# Mutating a nanobody against a CD45 fibronectin type-III domain

The target is a fibronectin type-III domain of human receptor-type tyrosine-protein phosphatase C (CD45). All structures are computed, and each outcome comes from comparing predicted interfaces rather than from measurement.

Target sequence: PPSQVWNMTVSMTSDNSMHVKCRPPRDRNGPHERYHLEVEAGNTLVRNESHKNCDFRVKDLQYSTDYTFKAYFHNGDYPGEPFILHHSTSYNS

Starting nanobody: QVQLVESGGGLVQSGDSLRLSCTASGRTSGLLLMGWYRQAPGKRRELVADISSTGSIIYADSVKGRFTISRDNTKDTVYLQMNSLKPEDTAVYYCNAFNFSERRSYWGKGTQVTVSS

The two are predicted to dock like this:
């Protein structure tokens, strides 16, 4: 399986939007590369995205809400362990 | 468990087209990513194309402009339209799917595509 992604960051791009980035795993260990992002509010999955680069623009989140961002690499055969960060949205201004 | 069944392979001439399809059955909720890989004799298996449930697509450089991947989420089916086929496209084509809720990948048994000069 691939190693974990690293240097993951989550930053606000608006009161209810986030920019999620990470760096590729050191060991991809497979034929393909896809980055997956799972976004949860509490225990509820609210977004599930898959891109060729670890660069996600998450829009239209609920305001004043705590979210969990889980990013991981998939090499075609196996997913890597998720890197997990928490971040909250702001008030609706 | 998820089962993947490919169809559409065959023998064609250079310049011809083929359309591959792959249908997933079983516990198909959570299929995030579906796609196609190929393996020619003596070569490593390589990505051809994949497509996410929300429509994000990756193509290998060698097939861009010639192949088109599409997906019907209501039928859990992925398609590969292969145009302008070349002898170097000769390979066994494997369907692949990733189920995010199980965190598990599945592979089909493969379908042979042979392109003669």
């Amino acid at each position: 399986p691939p190693s974990q992604v690293w240097n993951m960051t989550v930053s606000m791009t608006s009161d209810n939007s986030m920019h999620v980035k990470c760096r590729p795993p050191r060991d991809r260990n497979g034929p393909h590369e896809r980055y997956h992002l799972e976004v949860e509010a509490g225990n509820t999955l609210v977004r599930n995205e898959s891109h060729k680069n670890c660069d996600f623009r998450v829009k239209d989140l609920q305001y004043s809400t705590d979210y969990t961002f889980k990013a991981y690499f998939h090499n075609g055969d196996y997913p890597g362990e998720p890197f997990i960060l928490h971040h909250s949205t702001s008030y609706n201004s | 468990q998820v089962q993947l069944v490919e169809s559409g392979g065959g023998l064609v001439q250079s310049g011809d087209s083929l359309r591959l399809s792959c249908t997933a059955s079983g516990r198909t909720s959570g299929l995030l990513l579906m796609g196609w890989y190929r393996q020619a004799p003596g070569k490593r298996r390589e990505l051809v194309a994949d497509i996410s449930s929300t429509g994000s697509i990756i193509y290998a450089d060698s097939v861009k402009g010639r192949f088109t991947i599409s997906r019907d989420n209501t039928k859990d089916t992925v398609y590969l339209q292969m145009n302008s086929l070349k002898p170097e496209d000769t390979a066994v084509y494997y369907c692949n799917a990733f189920n995010f809720s199980e965190r598990r990948s599945y592979w089909g048994k493969g379908t042979q595509v042979t392109v003669s000069s």

Numbering runs sequentially along each chain, not by an antibody scheme. Mutated residues are always the binder's, and their contact partners are the target's.

The starting nanobody lies across the target's strands and adjoining loops. Its CDR2 and framework surround target His32 and Arg34, CDR1 rests near His36 and Asn48, and CDR3 covers much of the stretch from Tyr72 to Gly80. This design is the current lead.

## 1. Leu32Val and Ile58Leu

In CDR1, Leu32 rests against target His36, Asn48 and Ser50, while Ile58 in CDR2 meets His32, Arg34 and Lys52. In the prediction, the pair appears to compromise binding. The mutant cannot be placed reliably, but since both mutations keep hydrophobic character, side-chain shape may matter.

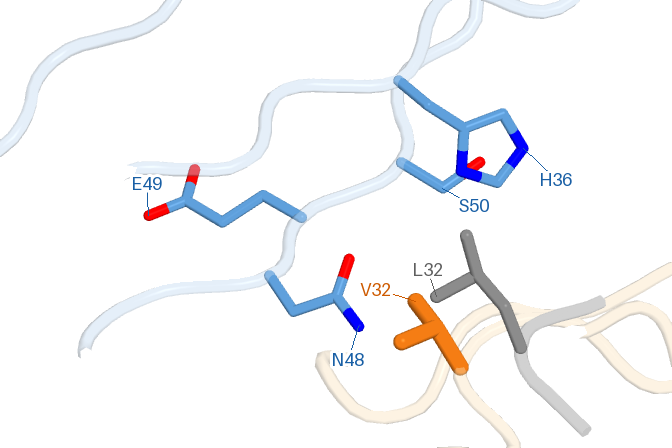
Leu32Val beside target His36, Asn48 and Ser50, with the old side chain gray, the new one orange and target residues blue. In every panel, a dashed line is a polar contact in that particular model; a bond that most other predictions lack is treated as absent in the text.

## 2. Ser52Thr and Phe98Gly

Ser52 in CDR2 grazes target Arg34 and Ser50, and Phe98 in CDR3 sits among His36, Tyr72, His74 and Pro79. The predicted outcome is a large loss of binding. No dependable arrangement emerges. Removing a ring from this ring-lined patch is a plausible cause, though it is not tested alone.

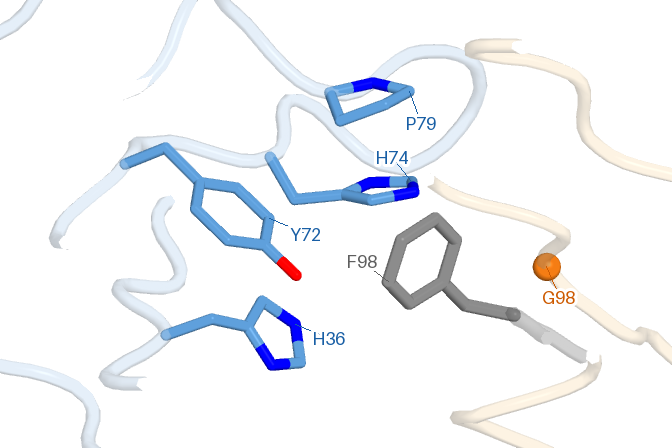
Phe98Gly with target His36, Tyr72, His74 and Pro79.

## 3. Phe100His

Phe100 in CDR3 leans on target Leu45 and Asn48. Were the binder to take on histidine, the expected result would be little change in binding. His100 leaves Leu45 but hydrogen-bonds to Asn48, perhaps an even trade. The starting design remains the current lead.

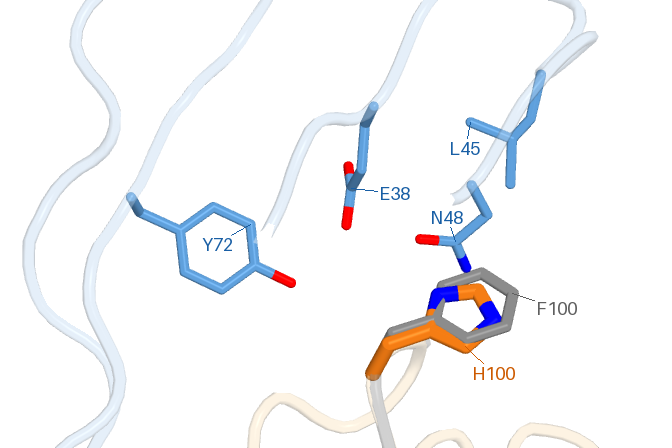
Phe100His with target Glu38, Leu45, Asn48 and Tyr72.

## 4. Ser105Thr

Ser105 in CDR3 lies against target Asp77, hydrogen-bonding to its backbone and to His74. As modelled, threonine appears to boost binding. It keeps both bonds and adds packing against His74, probably through its extra methyl group, although binder Ser56 loses a bond to the target's Ser50 backbone. This mutant becomes the current lead.

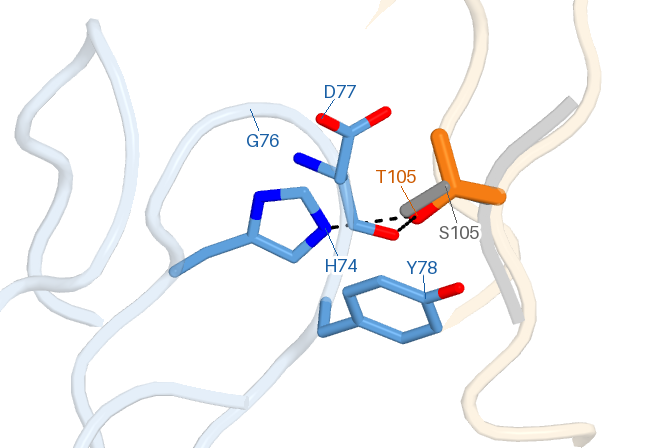
Ser105Thr with target His74, Gly76, Asp77 and Tyr78.

## 5. Ser56Arg and Ile58Leu

Ser56 in CDR2 hydrogen-bonds to target Arg34 through both backbone and side chain, and Ile58 touches His32, Arg34 and Lys52. The computed outcome is a large loss of binding. Arg56 abandons Arg34 for His51, and Leu58 loses His32. Binder Leu32 and Asn96 also part from target Ser50 and Gly76, respectively. A looser hold on His32 and Arg34 may explain the loss.

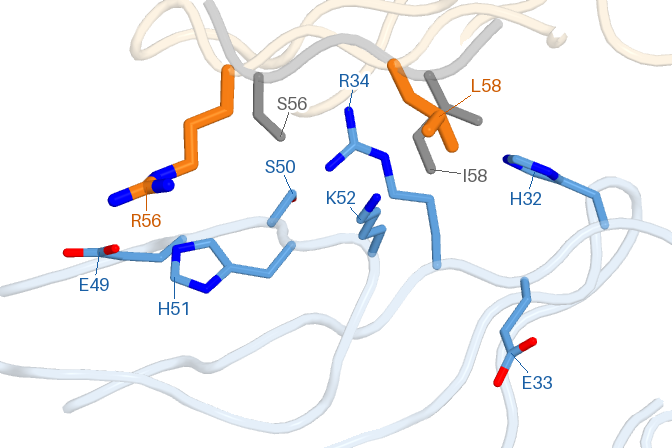
Ser56Arg and Ile58Leu with target His32, Arg34, His51 and Lys52.

## 6. Arg103Glu

In the current lead, Arg103 of CDR3 rests on target Pro79 and hydrogen-bonds to the Gly80 backbone. With glutamate here, binding would be expected to fall sharply. The mutant's placement is uncertain, but its negative charge may be repelled by nearby target Glu38 and Glu81.

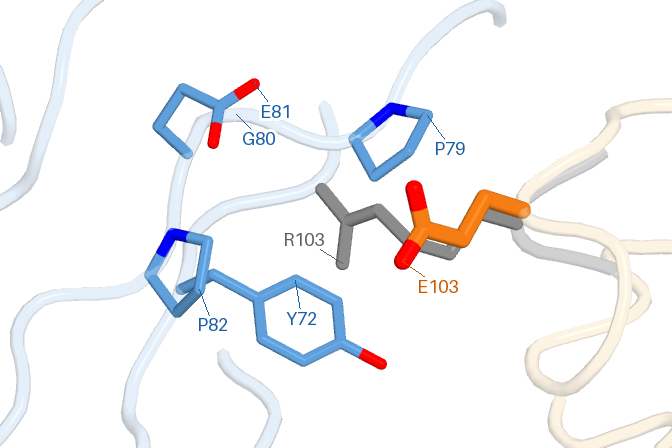
Arg103Glu laid onto the earlier design's pose, with target Tyr72, Pro79, Gly80 and Glu81.

## 7. Leu32Ile, Leu33Ile, Ser52Thr and Phe98Pro

Leu32 and Leu33 together cover target Arg34, His36, Asn48 and Ser50. Ser52 skims the interface, and Phe98 fills the patch around Tyr72. In the prediction, the set appears to compromise binding severely, leaving no trustworthy contacts. Proline removes an aromatic ring and constrains the backbone, making it a suspect, but the other mutations may contribute.

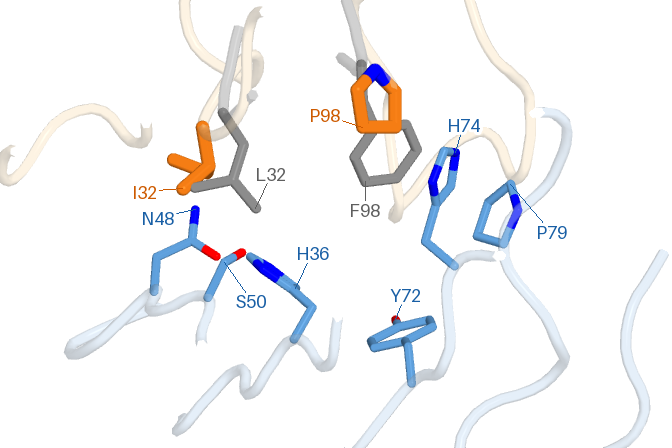
Leu32Ile and Phe98Pro with target His36, Asn48, Tyr72 and His74.

## 8. Asp50Arg

Asp50 in CDR2 forms a salt bridge with target Arg34 and a hydrogen bond with His32. The predicted outcome of this charge reversal is a large loss of binding. No convincing complex forms, probably because a bulky cation now faces Arg34 in place of its counter-charge.

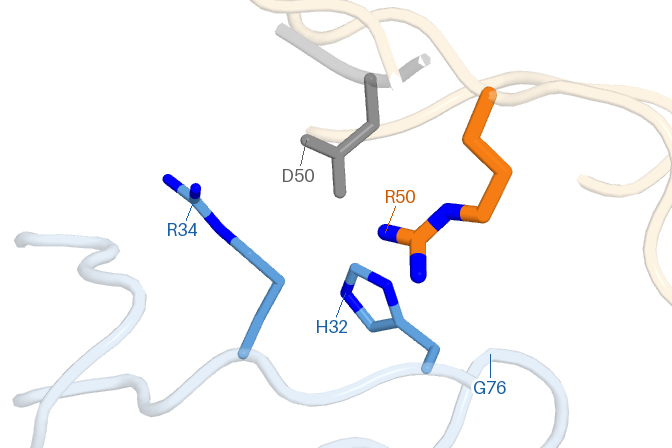
Asp50Arg with target His32, Arg34 and Gly76.

## 9. Leu32Trp, Ser52Gly, Ser56Ala and Arg103Ser

Leu32 meets target His36, Asn48 and Ser50. Ser52 brushes Arg34, Ser56 bonds to it, and Arg103 reaches Pro79 and Gly80. Were the binder to take on all four mutations, predicted binding would be far weaker. The geometry is unresolved, though alanine's missing hydroxyl and serine's short, uncharged side chain could each cost contacts.

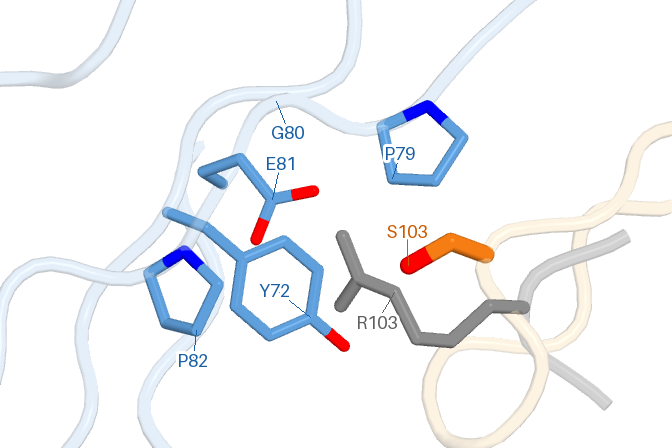
Arg103Ser laid onto the earlier design's pose, with target Tyr72, Pro79 and Gly80.

## 10. Leu32Asn and Thr105Ser

Leu32 lies on target His36, Asn48 and Ser50, and Thr105 on His74 and Asp77. As modelled, the pair appears to weaken binding greatly, and the mutant has no reliable placement. Serine reverses an earlier gain, while polar asparagine may replace leucine's packing poorly.

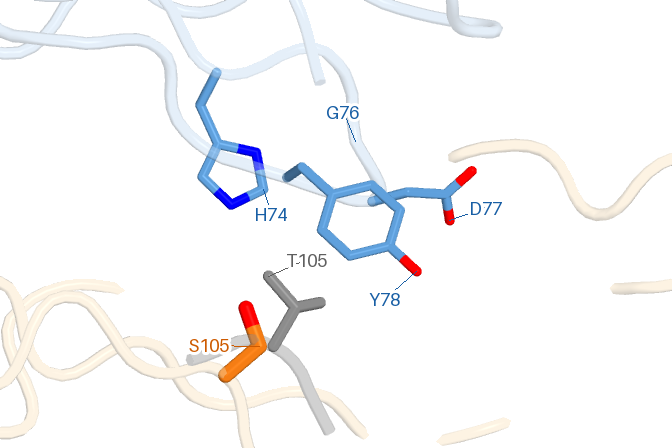
Thr105Ser with target His74, Gly76, Asp77 and Tyr78.

## 11. Arg103Tyr and Thr105Pro

Arg103 contacts target Pro79 and Gly80, while Thr105 bonds to His74 and Asp77. The computed outcome is a steep loss of binding. New contacts cannot be assigned, but the mutant lacks both the positive charge and the threonine hydroxyl, and proline may distort CDR3.

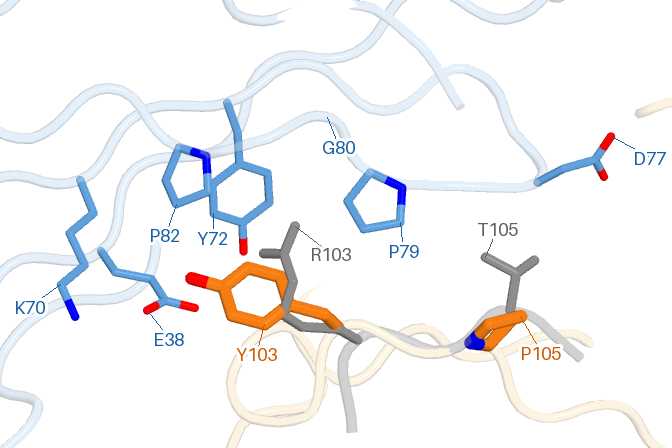
Arg103Tyr and Thr105Pro with target Glu38, Tyr72, Asp77 and Pro79.

## 12. Ser56Asn and Phe100Ser

Ser56 bonds to target Arg34, and Phe100 touches Leu45 and Asn48. With both mutations, binding would be expected to improve. Asn56 preserves the Arg34 bonds and reaches His51, while Ser100 hydrogen-bonds to Asn48. Either could be responsible, as both offer polar groups to polar partners. This mutant becomes the current lead.

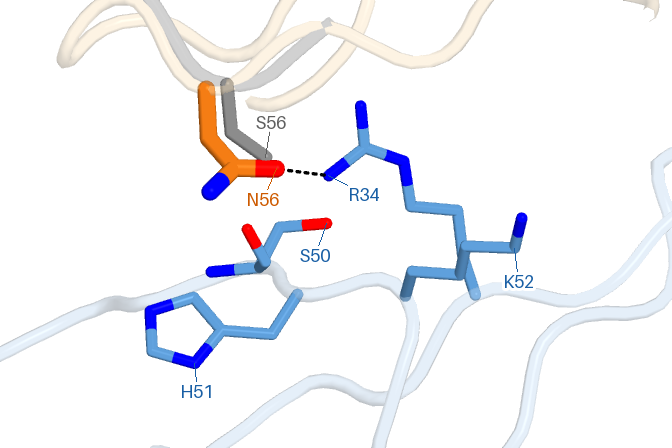
Ser56Asn with target Arg34, Ser50, His51 and Lys52.

## 13. Leu33Phe

Leu33 in CDR1 sits against target Arg34. In the prediction, phenylalanine appears to compromise binding badly. The ring meets His36 instead, and binder Leu32, Ile58 and Asn96 lose target Ser50, His32 and Gly76, respectively. Binder Lys64 also approaches the like-charged target Lys52. The extra bulk probably shifts the whole nanobody.

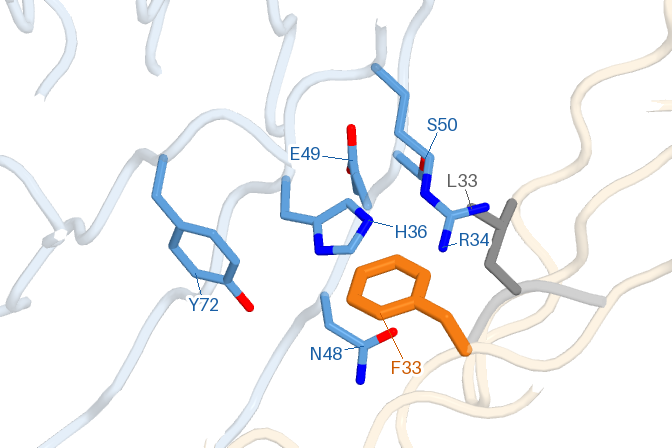
Leu33Phe with target Arg34, His36, Asn48 and Ser50.

## 14. Leu32Phe, Leu33Val, Ser52Thr and Arg103Lys

Leu32 covers target His36, Asn48 and Ser50, Leu33 meets Arg34, Ser52 makes only glancing contact, and Arg103 reaches Pro79 and Gly80. The predicted outcome is a gain in binding.

Phe32 extends its packing to Glu49, Val33 keeps Arg34, and Thr52 stays peripheral. Lys103 forms a salt bridge with Glu38 and lies against Tyr72, as arginine does in the starting design, and binder Tyr37 gains target Pro31. Broader packing and the charge pair are likely contributors, though neither is isolated. All four mutations enter the current lead.

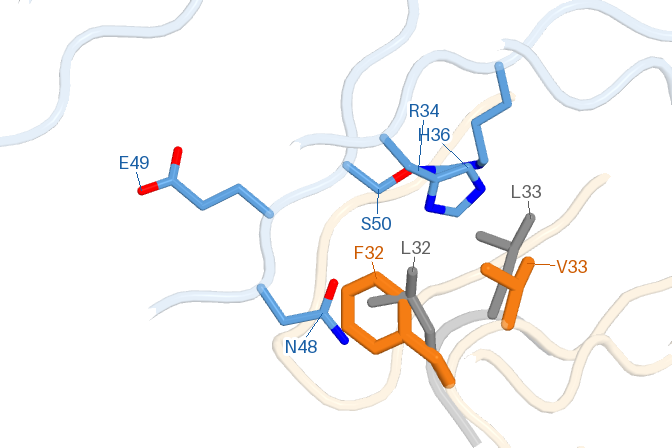
Leu32Phe and Leu33Val with target Arg34, His36, Asn48, Glu49 and Ser50.

## 15. Thr52Leu, Ile58Phe, Phe98Tyr and Thr105Tyr

Thr52 skims target Arg34 and Ser50, and Ile58 meets His32, Arg34 and Lys52. Phe98 occupies the Tyr72 patch, and Thr105 bonds to His74 and Asp77. Were the binder to adopt this set, modelled binding would drop steeply. No credible pose results. Every replacement is larger, so crowding is a reasonable guess.

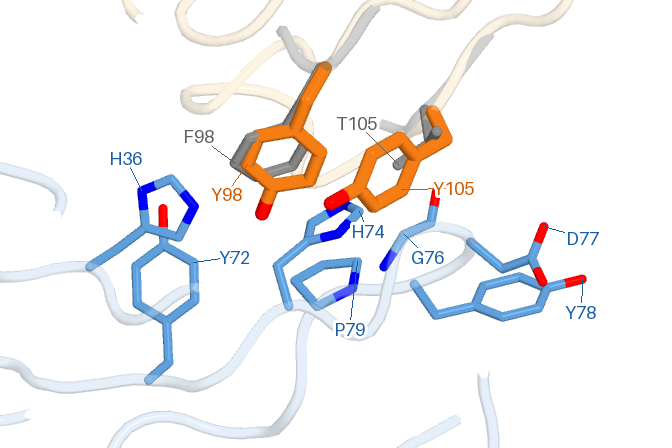
Thr105Tyr and Phe98Tyr laid onto the earlier design's pose, with target His36, Tyr72, His74 and Asp77.

## 16. Phe32Leu and Asp50Glu

Phe32 spans target His36 and Asn48 through Ser50, while Asp50 holds His32 and Arg34. As computed, the pair appears to weaken binding. Leu32 only grazes His36 and Asn48. Glu50 keeps the salt bridge and hydrogen bond, but binder Asn56 and Ile58 lose their hold on Arg34. The longer acid may displace that arginine, and reduced packing at position 32 may add to the cost. The current lead stands.

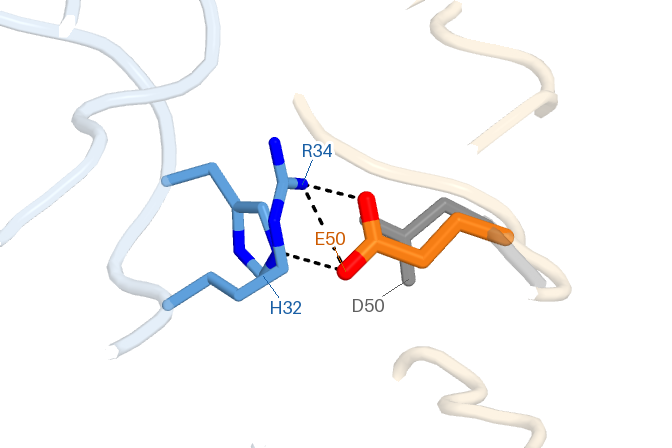
Asp50Glu with target His32 and Arg34.

## The final design

Mutant 14 is the best overall, with far better predicted binding than the start and a confidently modelled interface. It carries Leu32Phe, Leu33Val, Ser52Thr, Ser56Asn, Phe100Ser, Arg103Lys and Ser105Thr.

Final sequence: QVQLVESGGGLVQSGDSLRLSCTASGRTSGLFVMGWYRQAPGKRRELVADITSTGNIIYADSVKGRFTISRDNTKDTVYLQMNSLKPEDTAVYYCNAFNSSEKRTYWGKGTQVTVSS

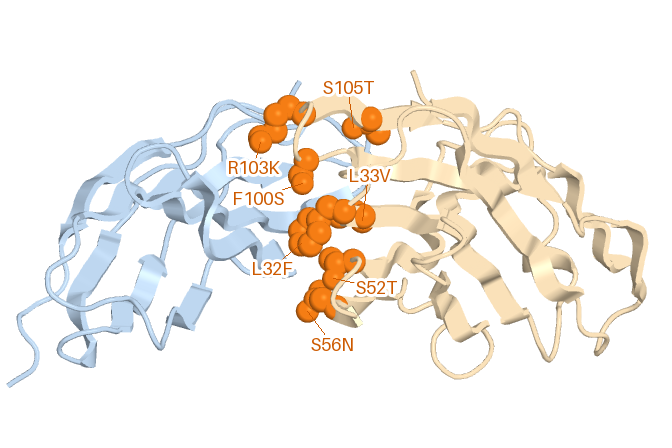
The final complex, with the target pale blue, the binder pale orange and side chains that differ from the start as orange spheres.

## What this target wants from a binder

Around target His32 and Arg34, the predictions favor a short acid at binder position 50, a compact hydrogen-bonding residue at 56, isoleucine at 58 and a modest aliphatic side chain at 33. They favor phenylalanine at 32 and 98, flanking target His36, and accept a small polar residue at 100 facing Asn48.

Farther along CDR3, they favor a cation at 103 near target Glu38 and threonine at 105 against His74 and Asp77. Binder Tyr37, Leu47, Asn96 and Trp107 also support the modelled interface but are untested.

The predictions argue most directly against charge reversal at 50 or 103 and a bulky ring at 33. Glycine or proline at 98 and proline at 105 also look unfavorable, although that inference, like many of the preferences above, rests on mutants with several changes.